The starting design was a 91-residue minibinder set against a FeoA-like domain-containing protein from Eubacteriales, a family associated with ferrous iron transport. It paired one strand with a target strand and covered the neighbouring surface with helices and loops. All structures and outcomes here were computed, and none was checked by experiment.

Target sequence: MTHIVQLTELKRGEKAVITELISFKEMRRRLQDMGMIEGTTVECVGKSPLGDPCAFLIRGAVIALRKEDAGSVMVECSD

Starting binder: GDRFVVFRHLPPDPDGRPRERVARVPRSILAKFLPEEAIERLSPEGAEAVRRRMERRGTEVEPEEGLELTEEELREIFTEGILVIFREPAQ

Predicted starting complex, target first:
């Protein structure tokens, strides 16, 4: 089964596919330039104990985002 | 052996110009922000993706000579921007 959640909801080791960026134009473009592109697989590889910052593995690079920025990335998860 | 590069994508300055910096970070400092398992999975492929996108914007991804980030600097970048972390290709 699949469902759509915010990127911030991924736990360490979970993978998902980016479906939508709902951020403002400037942030959306920045995220896309860094590889946060619809259809791309992302894996959560770390969170601080407070859930900020969040770190995600994408094609062999890590993108670290604040929780508020990661919350603007929608992903599709499956079990 | 392992070298790690941090690309900083900061908000534009007051003139609206983008601010982008590439610096090296020691593994010992990087390990304070990423678990060891994540560090081991970094690959030069990630650097290639970042370089291609930056070249589309007219900027090469080359670490500044002699520039290494301290722990405080890396923490401040997290506060203000987006970080992309990748492994440098082997020489």
């Amino acid at each position: 089964m699949t469902h759509i959640v915010q990127l911030t909801e991924l736990k360490r080791g979970e993978k998902a596919v980016i479906t939508e960026l709902i951020s403002f134009k400037e942030m959306r473009r920045r995220l896309q330039d860094m590889g946060m592109i619809e259809g791309t697989t992302v894996e959560c590889v770390g969170k601080s104990p407070l859930g900020d910052p969040c770190a995600f593995l994408i094609r062999g690079a890590v993108i670290a985002l604040r929780k508020e920025d990661a919350g603007s990335v929608m992903v599709e998860c499956s079990d | 052996g392992d070298r790690f590069v941090v690309f900083r994508h900061l908000p534009p300055d007051p003139d609206g110009r983008p601010r982008e910096r590439v610096a090296r970070v020691p593994r010992s400092i990087l390990a304070k922000f990423l678990p060891e398992e994540a560090i081991e999975r970094l690959s030069p492929e990630g650097a290639e993706a970042v370089r291609r996108r930056m070249e589309r914007r007219g900027t090469e991804v080359e670490p500044e000579e002699g520039l290494e980030l301290t722990e405080e600097e890396l923490r401040e970048i997290f506060t203000e921007g987006i970080l992309v972390i990748f492994r440098e290709p082997a020489q």

In the binder's fourth strand, Leu83 and Ile85 made backbone hydrogen bonds with target Ala64 and Val62. Binder Phe7, His9, Ile82 and Val84 gathered around Met34 on a target helix, while Phe78 rested on target Pro53 and Ala64. Salt bridges joined binder Arg41 to target Glu43, and binder Arg56 and Arg57 to target Asp33. Every mutation below was made in the binder, and each candidate was compared with the incumbent, the best design up to that point.

The first candidate, Ile85Thr, left the modelled interface about as good as before. Isoleucine had both hydrogen-bonded to target Val62 and leaned against it, whereas the smaller, polar threonine only grazed Ala61 and Val62. The binder also shifted, forming salt bridges from its Glu20 and Glu37 to target Arg30 and Arg12, which may have offset the loss. The starting design stayed.

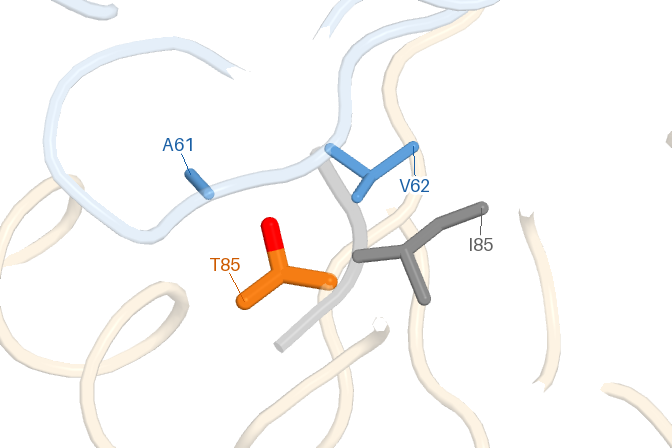
Ile85Thr beside target Ala61 and Val62, with the old side chain gray, the new one orange and target residues blue. Throughout, dashed lines are the polar contacts of just the one model drawn; the text counts only contacts that most of the models share.

Ile82Val made no appreciable difference to predicted stability and was not kept. From the loop leading into the fourth strand, valine still reached target Met34 and Leu65, so a slightly smaller hydrophobic residue seemed adequate there.

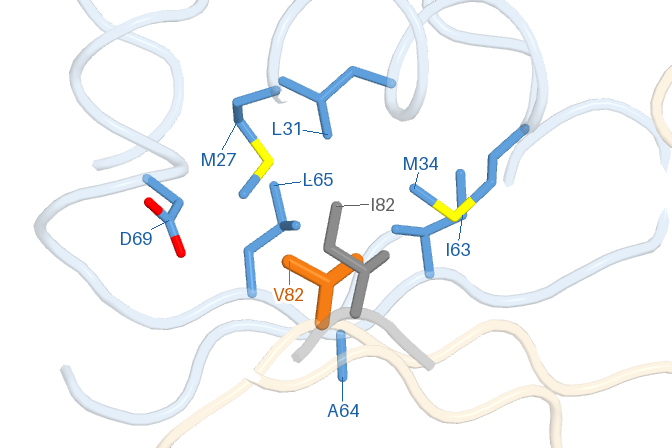
Ile82Val among target residues including Met27, Leu31, Met34 and Leu65.

With Phe7Ala and Val84Tyr together, the modelled interface held level. Alanine in the first strand gave up phenylalanine's contact with target Met34. Tyr84 kept valine's contacts with target Met34 and Ile63 and added hydrogen bonding to the backbone of Asp33 and Met34. A loss and a gain may have cancelled, but neither mutation was tried alone, and neither was retained.

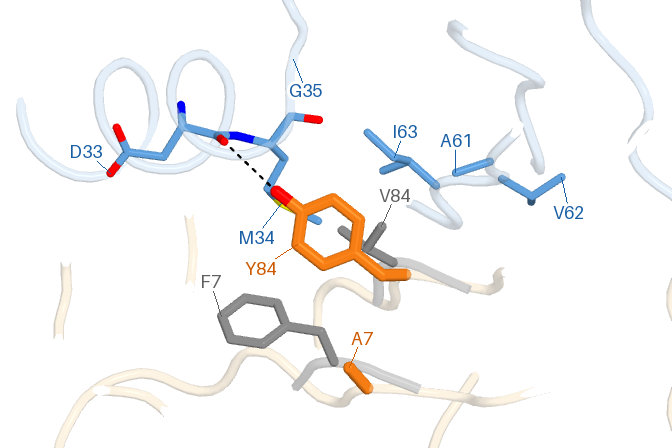
Val84Tyr and Phe7Ala, with target residues including Asp33, Met34 and Ile63.

Thr79Arg was predicted to stabilize the complex and entered the incumbent. Threonine in the fourth helix had scarcely reached target Arg66, while arginine made a hydrogen bond to it involving the backbone. That bond plausibly explains the gain, since the charges of two arginines would offer no attraction.

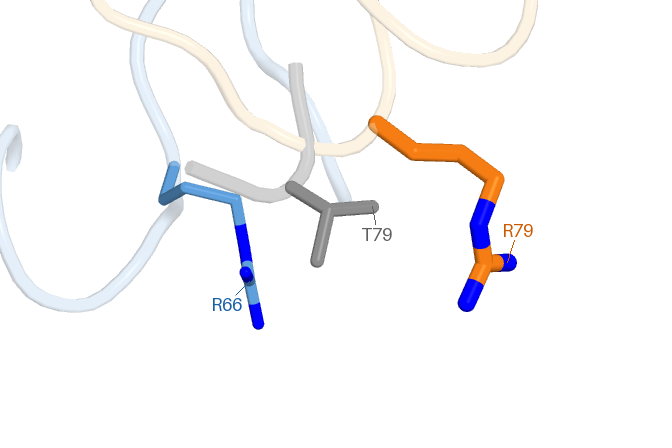
Thr79Arg next to target Arg66.

The next candidate combined Ala38Ile with Leu83Val, and predicted stability hardly moved. Position 38, in the second helix, touched target Val45 with either side chain. Val83 preserved the backbone bond to target Ala64 but lost leucine's packing against it, and binder Ile85 lost its packing against target Val62. Strand pairing uses main-chain atoms, which may be why the shorter residue was tolerated. The incumbent stood.

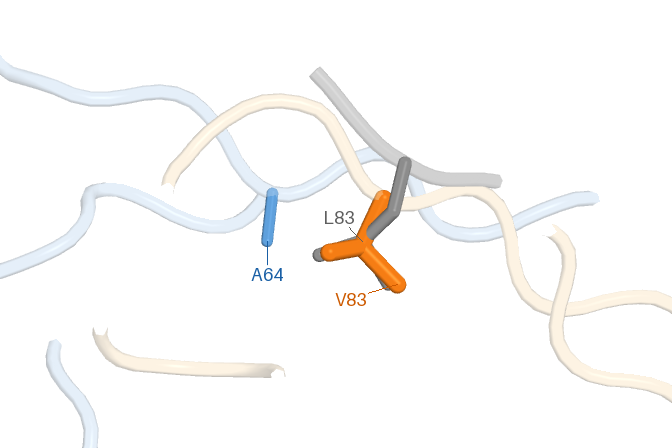
Leu83Val alongside target Ala64.

Arg41Trp with Phe78Ile was predicted to destabilize the complex severely and was discarded. Arg41, in the second helix, had paired with target Glu43 and lain against Leu57, and Phe78, in the fourth, had covered target Pro53 and Ala64. The mutant could not be placed reliably, so its contacts are unknown. Removing the charge or removing the broad aromatic face could each have been responsible.

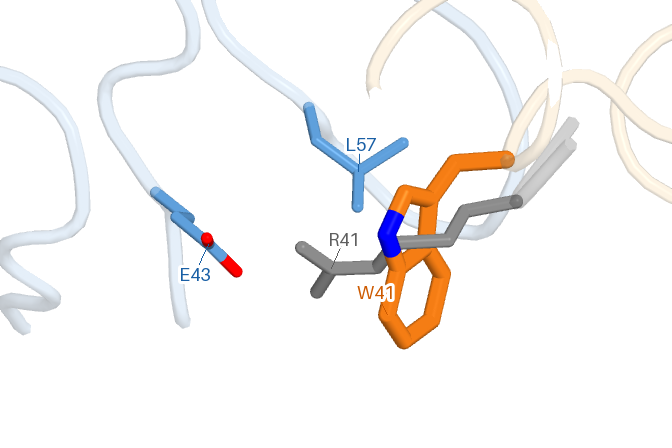
Arg41Trp with target Glu43 and Leu57.

With His9Trp, the modelled interface deteriorated, leaving the incumbent in place. Both side chains reached from the first strand to target Arg30 and Met34, but only the histidine version hydrogen-bonded to Arg30. In this setting, a larger ring apparently did not repay the lost polar interactions.

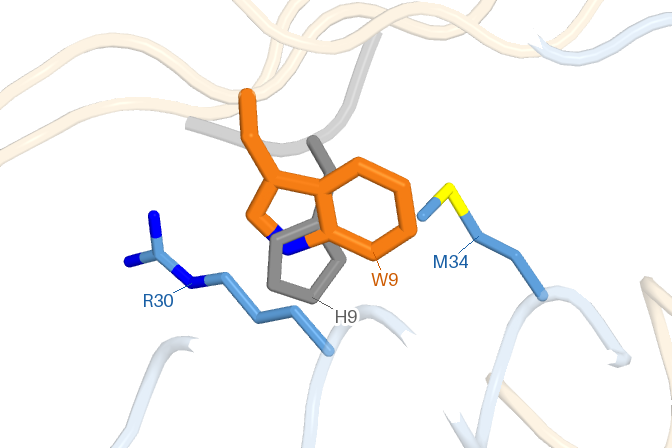
His9Trp near target Arg30 and Met34.

Val50Phe and Thr59Val together improved the modelled interface, and both were carried forward. Valine in the third helix had only brushed target Met34 and Ala61, whereas phenylalanine settled against Met34. Aromatic rings suit methionine's flexible, polarizable side chain, making this an attractive explanation. Loop position 59 had no persistent target contact before or after, though its contribution cannot be separated out.

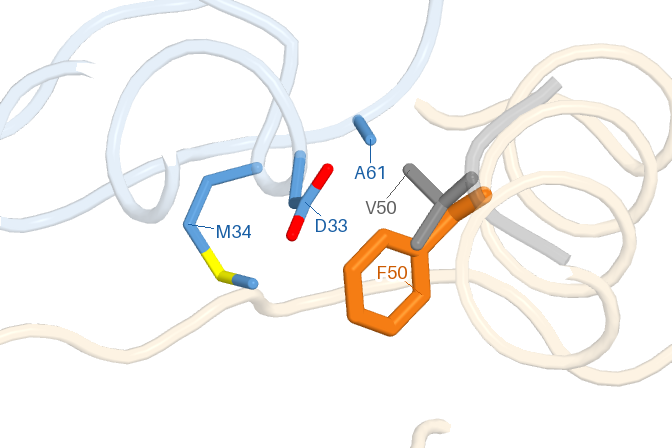
Val50Phe with target Asp33, Met34 and Ala61.

Arg53Glu brought a large predicted destabilization and was dropped. In the incumbent, this third-helix arginine lay against target Asp33 and hydrogen-bonded to the backbone of Asp33 and Met34. Glutamate kept only a glancing contact with Asp33. It cannot donate hydrogen bonds to backbone carbonyls, and it brings negative charge toward an aspartate, so both effects probably counted against it.

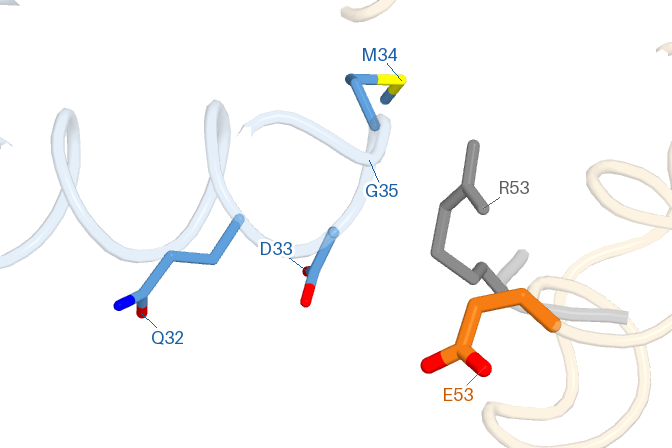
Arg53Glu beside the target stretch from Gln32 to Gly35.

Ile85Thr was then tried on the updated incumbent, and the modelled interface deteriorated sharply. The backbone bond to target Val62 survived, but the side-chain packing did not, and binder Phe7 and His9 lost contact with target Met34. The same mutation had been neutral when the binder shifted and found new salt bridges. No such rescue appeared here, which may have exposed the cost of a small polar residue beside valine. Isoleucine stayed.

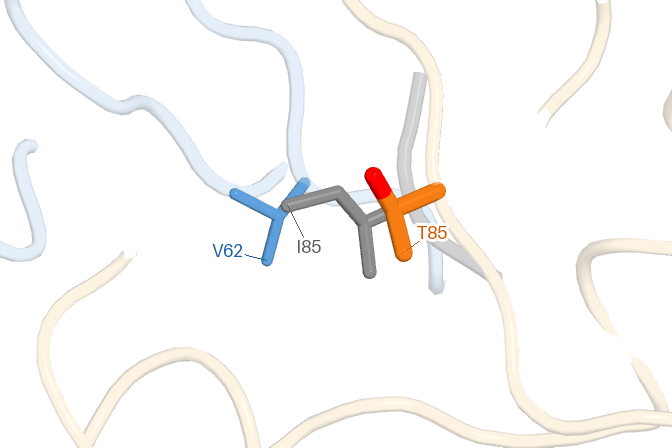
Ile85Thr next to target Val62.

A candidate carrying Met54Leu and Ile85Val was predicted to destabilize the complex and was set aside. Methionine in the third helix had rested on target Asp33 and Met34, which the branched leucine only skimmed. Val85 held the backbone bond to target Val62 but no longer nestled against it. Both replacements have less reach, and either could have caused the decline.

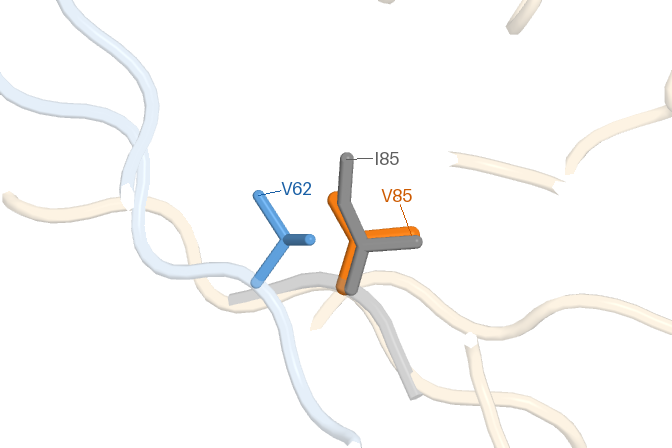
Ile85Val beside target Val62.

Pairing Leu42Ala with Met54Leu left predicted stability essentially unchanged, so neither was adopted. Leu42, in a loop, had covered target Ala61 and Val62, while alanine hardly reached Val62. Leu54 retained target Asp33 but not Met34. The binder moved, bringing its Glu37, Arg41 and Arg57 to target Arg12, Val45 and Arg29 respectively, and these gains may have balanced the losses.

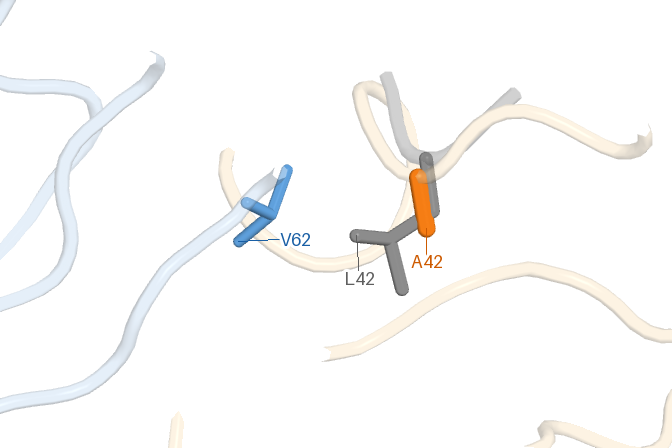
Leu42Ala near target Val62, with the old binder superimposed on the new pose.

After Glu20Val, the modelled interface improved, giving a new incumbent. Neither residue at this second-strand position made a lasting target contact. Elsewhere, binder Phe50, Val84 and Phe86 gained contacts with target Asp33, Ile63 and Ala61, while Phe7 and His9 left target Met34 and His9 lost a hydrogen bond to target Arg30. Valine's preference for strands may have helped, but the contacts do not clearly explain the result.

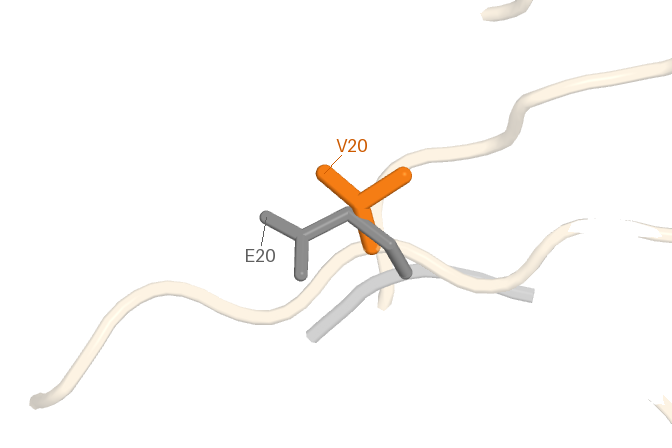
Glu20Val, with no target residue near enough to be drawn.

His9Trp combined with Leu42Ala was predicted to stabilize the complex, and both mutations were kept. By now histidine merely leaned on target Arg30, whereas tryptophan spanned Arg30 and Met34. Ala42 again surrendered most of leucine's contact with target Ala61 and Val62. The binder shifted, placing its Pro12 on target Glu26 and moving its Leu34 from target Val62 to Pro53 and Ala64. Unlike in the earlier attempt, tryptophan had no histidine hydrogen bonds to displace, which could explain the reversal, although Ala42 and the new pose may have mattered as much.

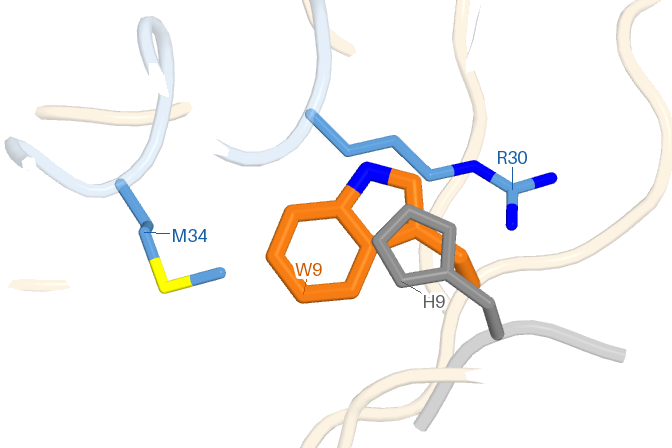
His9Trp with target Arg30 and Met34.

Phe33Leu neither improved nor worsened the modelled interface to any clear degree. Phenylalanine in the first helix had been at the edge of contact with target Ser48 and Pro53. Leucine sat against Pro53, with a backbone hydrogen bond to Ser48. Why the added contacts brought no benefit is unclear, and the incumbent remained.

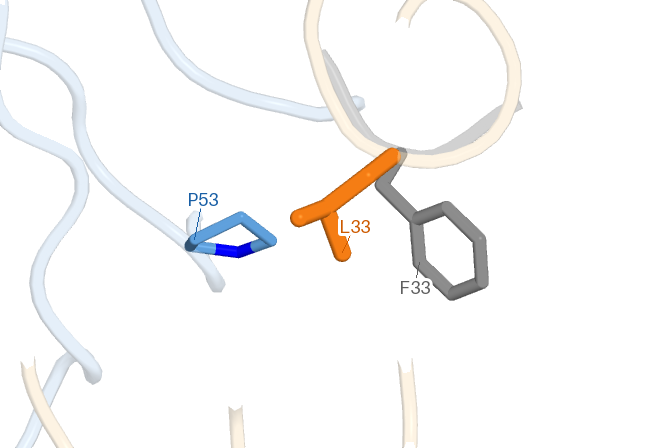
Phe33Leu beside target Pro53.

Met54Leu and Ile85Val, applied to this incumbent, were again predicted to destabilize the complex and were rejected. Position 54 touched target Asp33 with either residue, while Val85 once more kept its backbone bond to target Val62 and lost the packing. That points toward position 85 without isolating it, especially as binder Leu34 also came away from target Pro53 and Ala64.

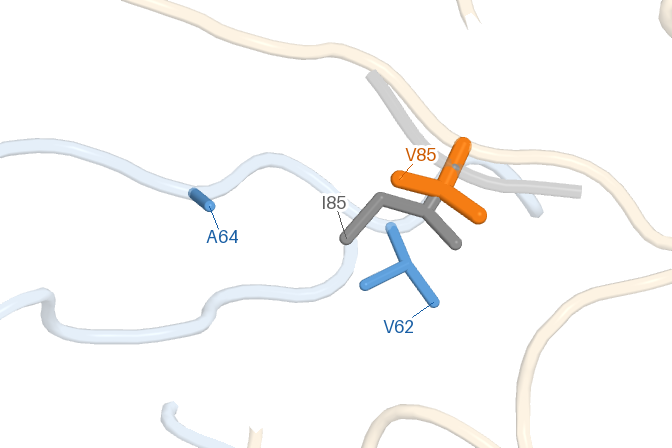
Ile85Val with target Val62 and Ala64.

Phe50Tyr made the modelled interface deteriorate greatly. Phenylalanine had lain against target Met34, but tyrosine made only marginal contact, and binder Trp9, Val59 and Ile82 lost packing against target Arg30, Asp33 and Met27. The added hydroxyl probably fitted poorly in this largely nonpolar spot, where it would need both room and a hydrogen-bond partner.

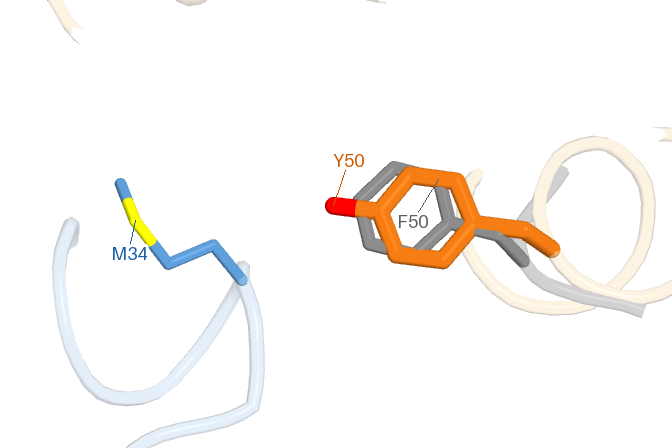
Phe50Tyr next to target Met34.

The best design overall therefore carried His9Trp, Glu20Val, Leu42Ala, Val50Phe, Thr59Val and Thr79Arg. Its modelled interface was far better than that of the start and was predicted with confidence.

Final binder: GDRFVVFRWLPPDPDGRPRVRVARVPRSILAKFLPEEAIERASPEGAEAFRRRMERRGVEVEPEEGLELTEEELREIFREGILVIFREPAQ

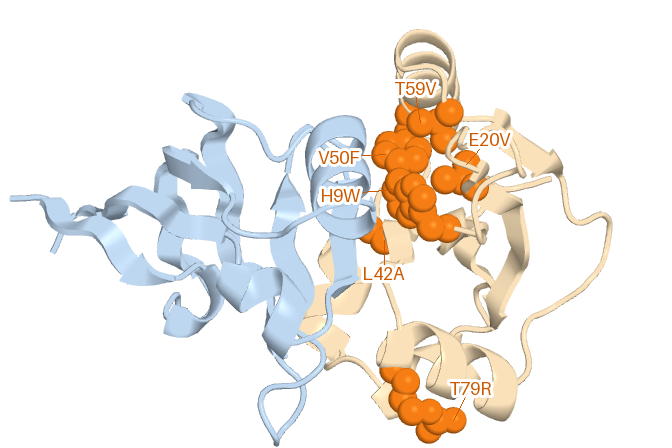
The whole final complex, with the target pale blue, the binder pale orange and side chains that differ from the start as orange spheres.

For this target, the predictions favored a binder strand paired through positions 83 and 85 with target Ala64 and Val62. Isoleucine was the safest choice at 85, since candidates with threonine or valine there were at best neutral and usually worse. Valine was tolerated at 82 and, alongside another mutation, at 83. Around target Met34 they favored hydrophobic cover from binder Phe50 and Ile82, with Trp9 succeeding only in a later background and together with Ala42.

The favored design also kept binder Arg41 and Arg57 opposite target Glu43 and Asp33, arginine at 53, Phe78 over target Pro53 and Ala64, and Arg79 by target Arg66, with valine at 20 away from the interface. The changes most clearly disfavored were a negative charge at 53, a hydroxyl on the ring at 50, threonine at 85 in the later background, and replacing Arg41 and Phe78 together with tryptophan and isoleucine.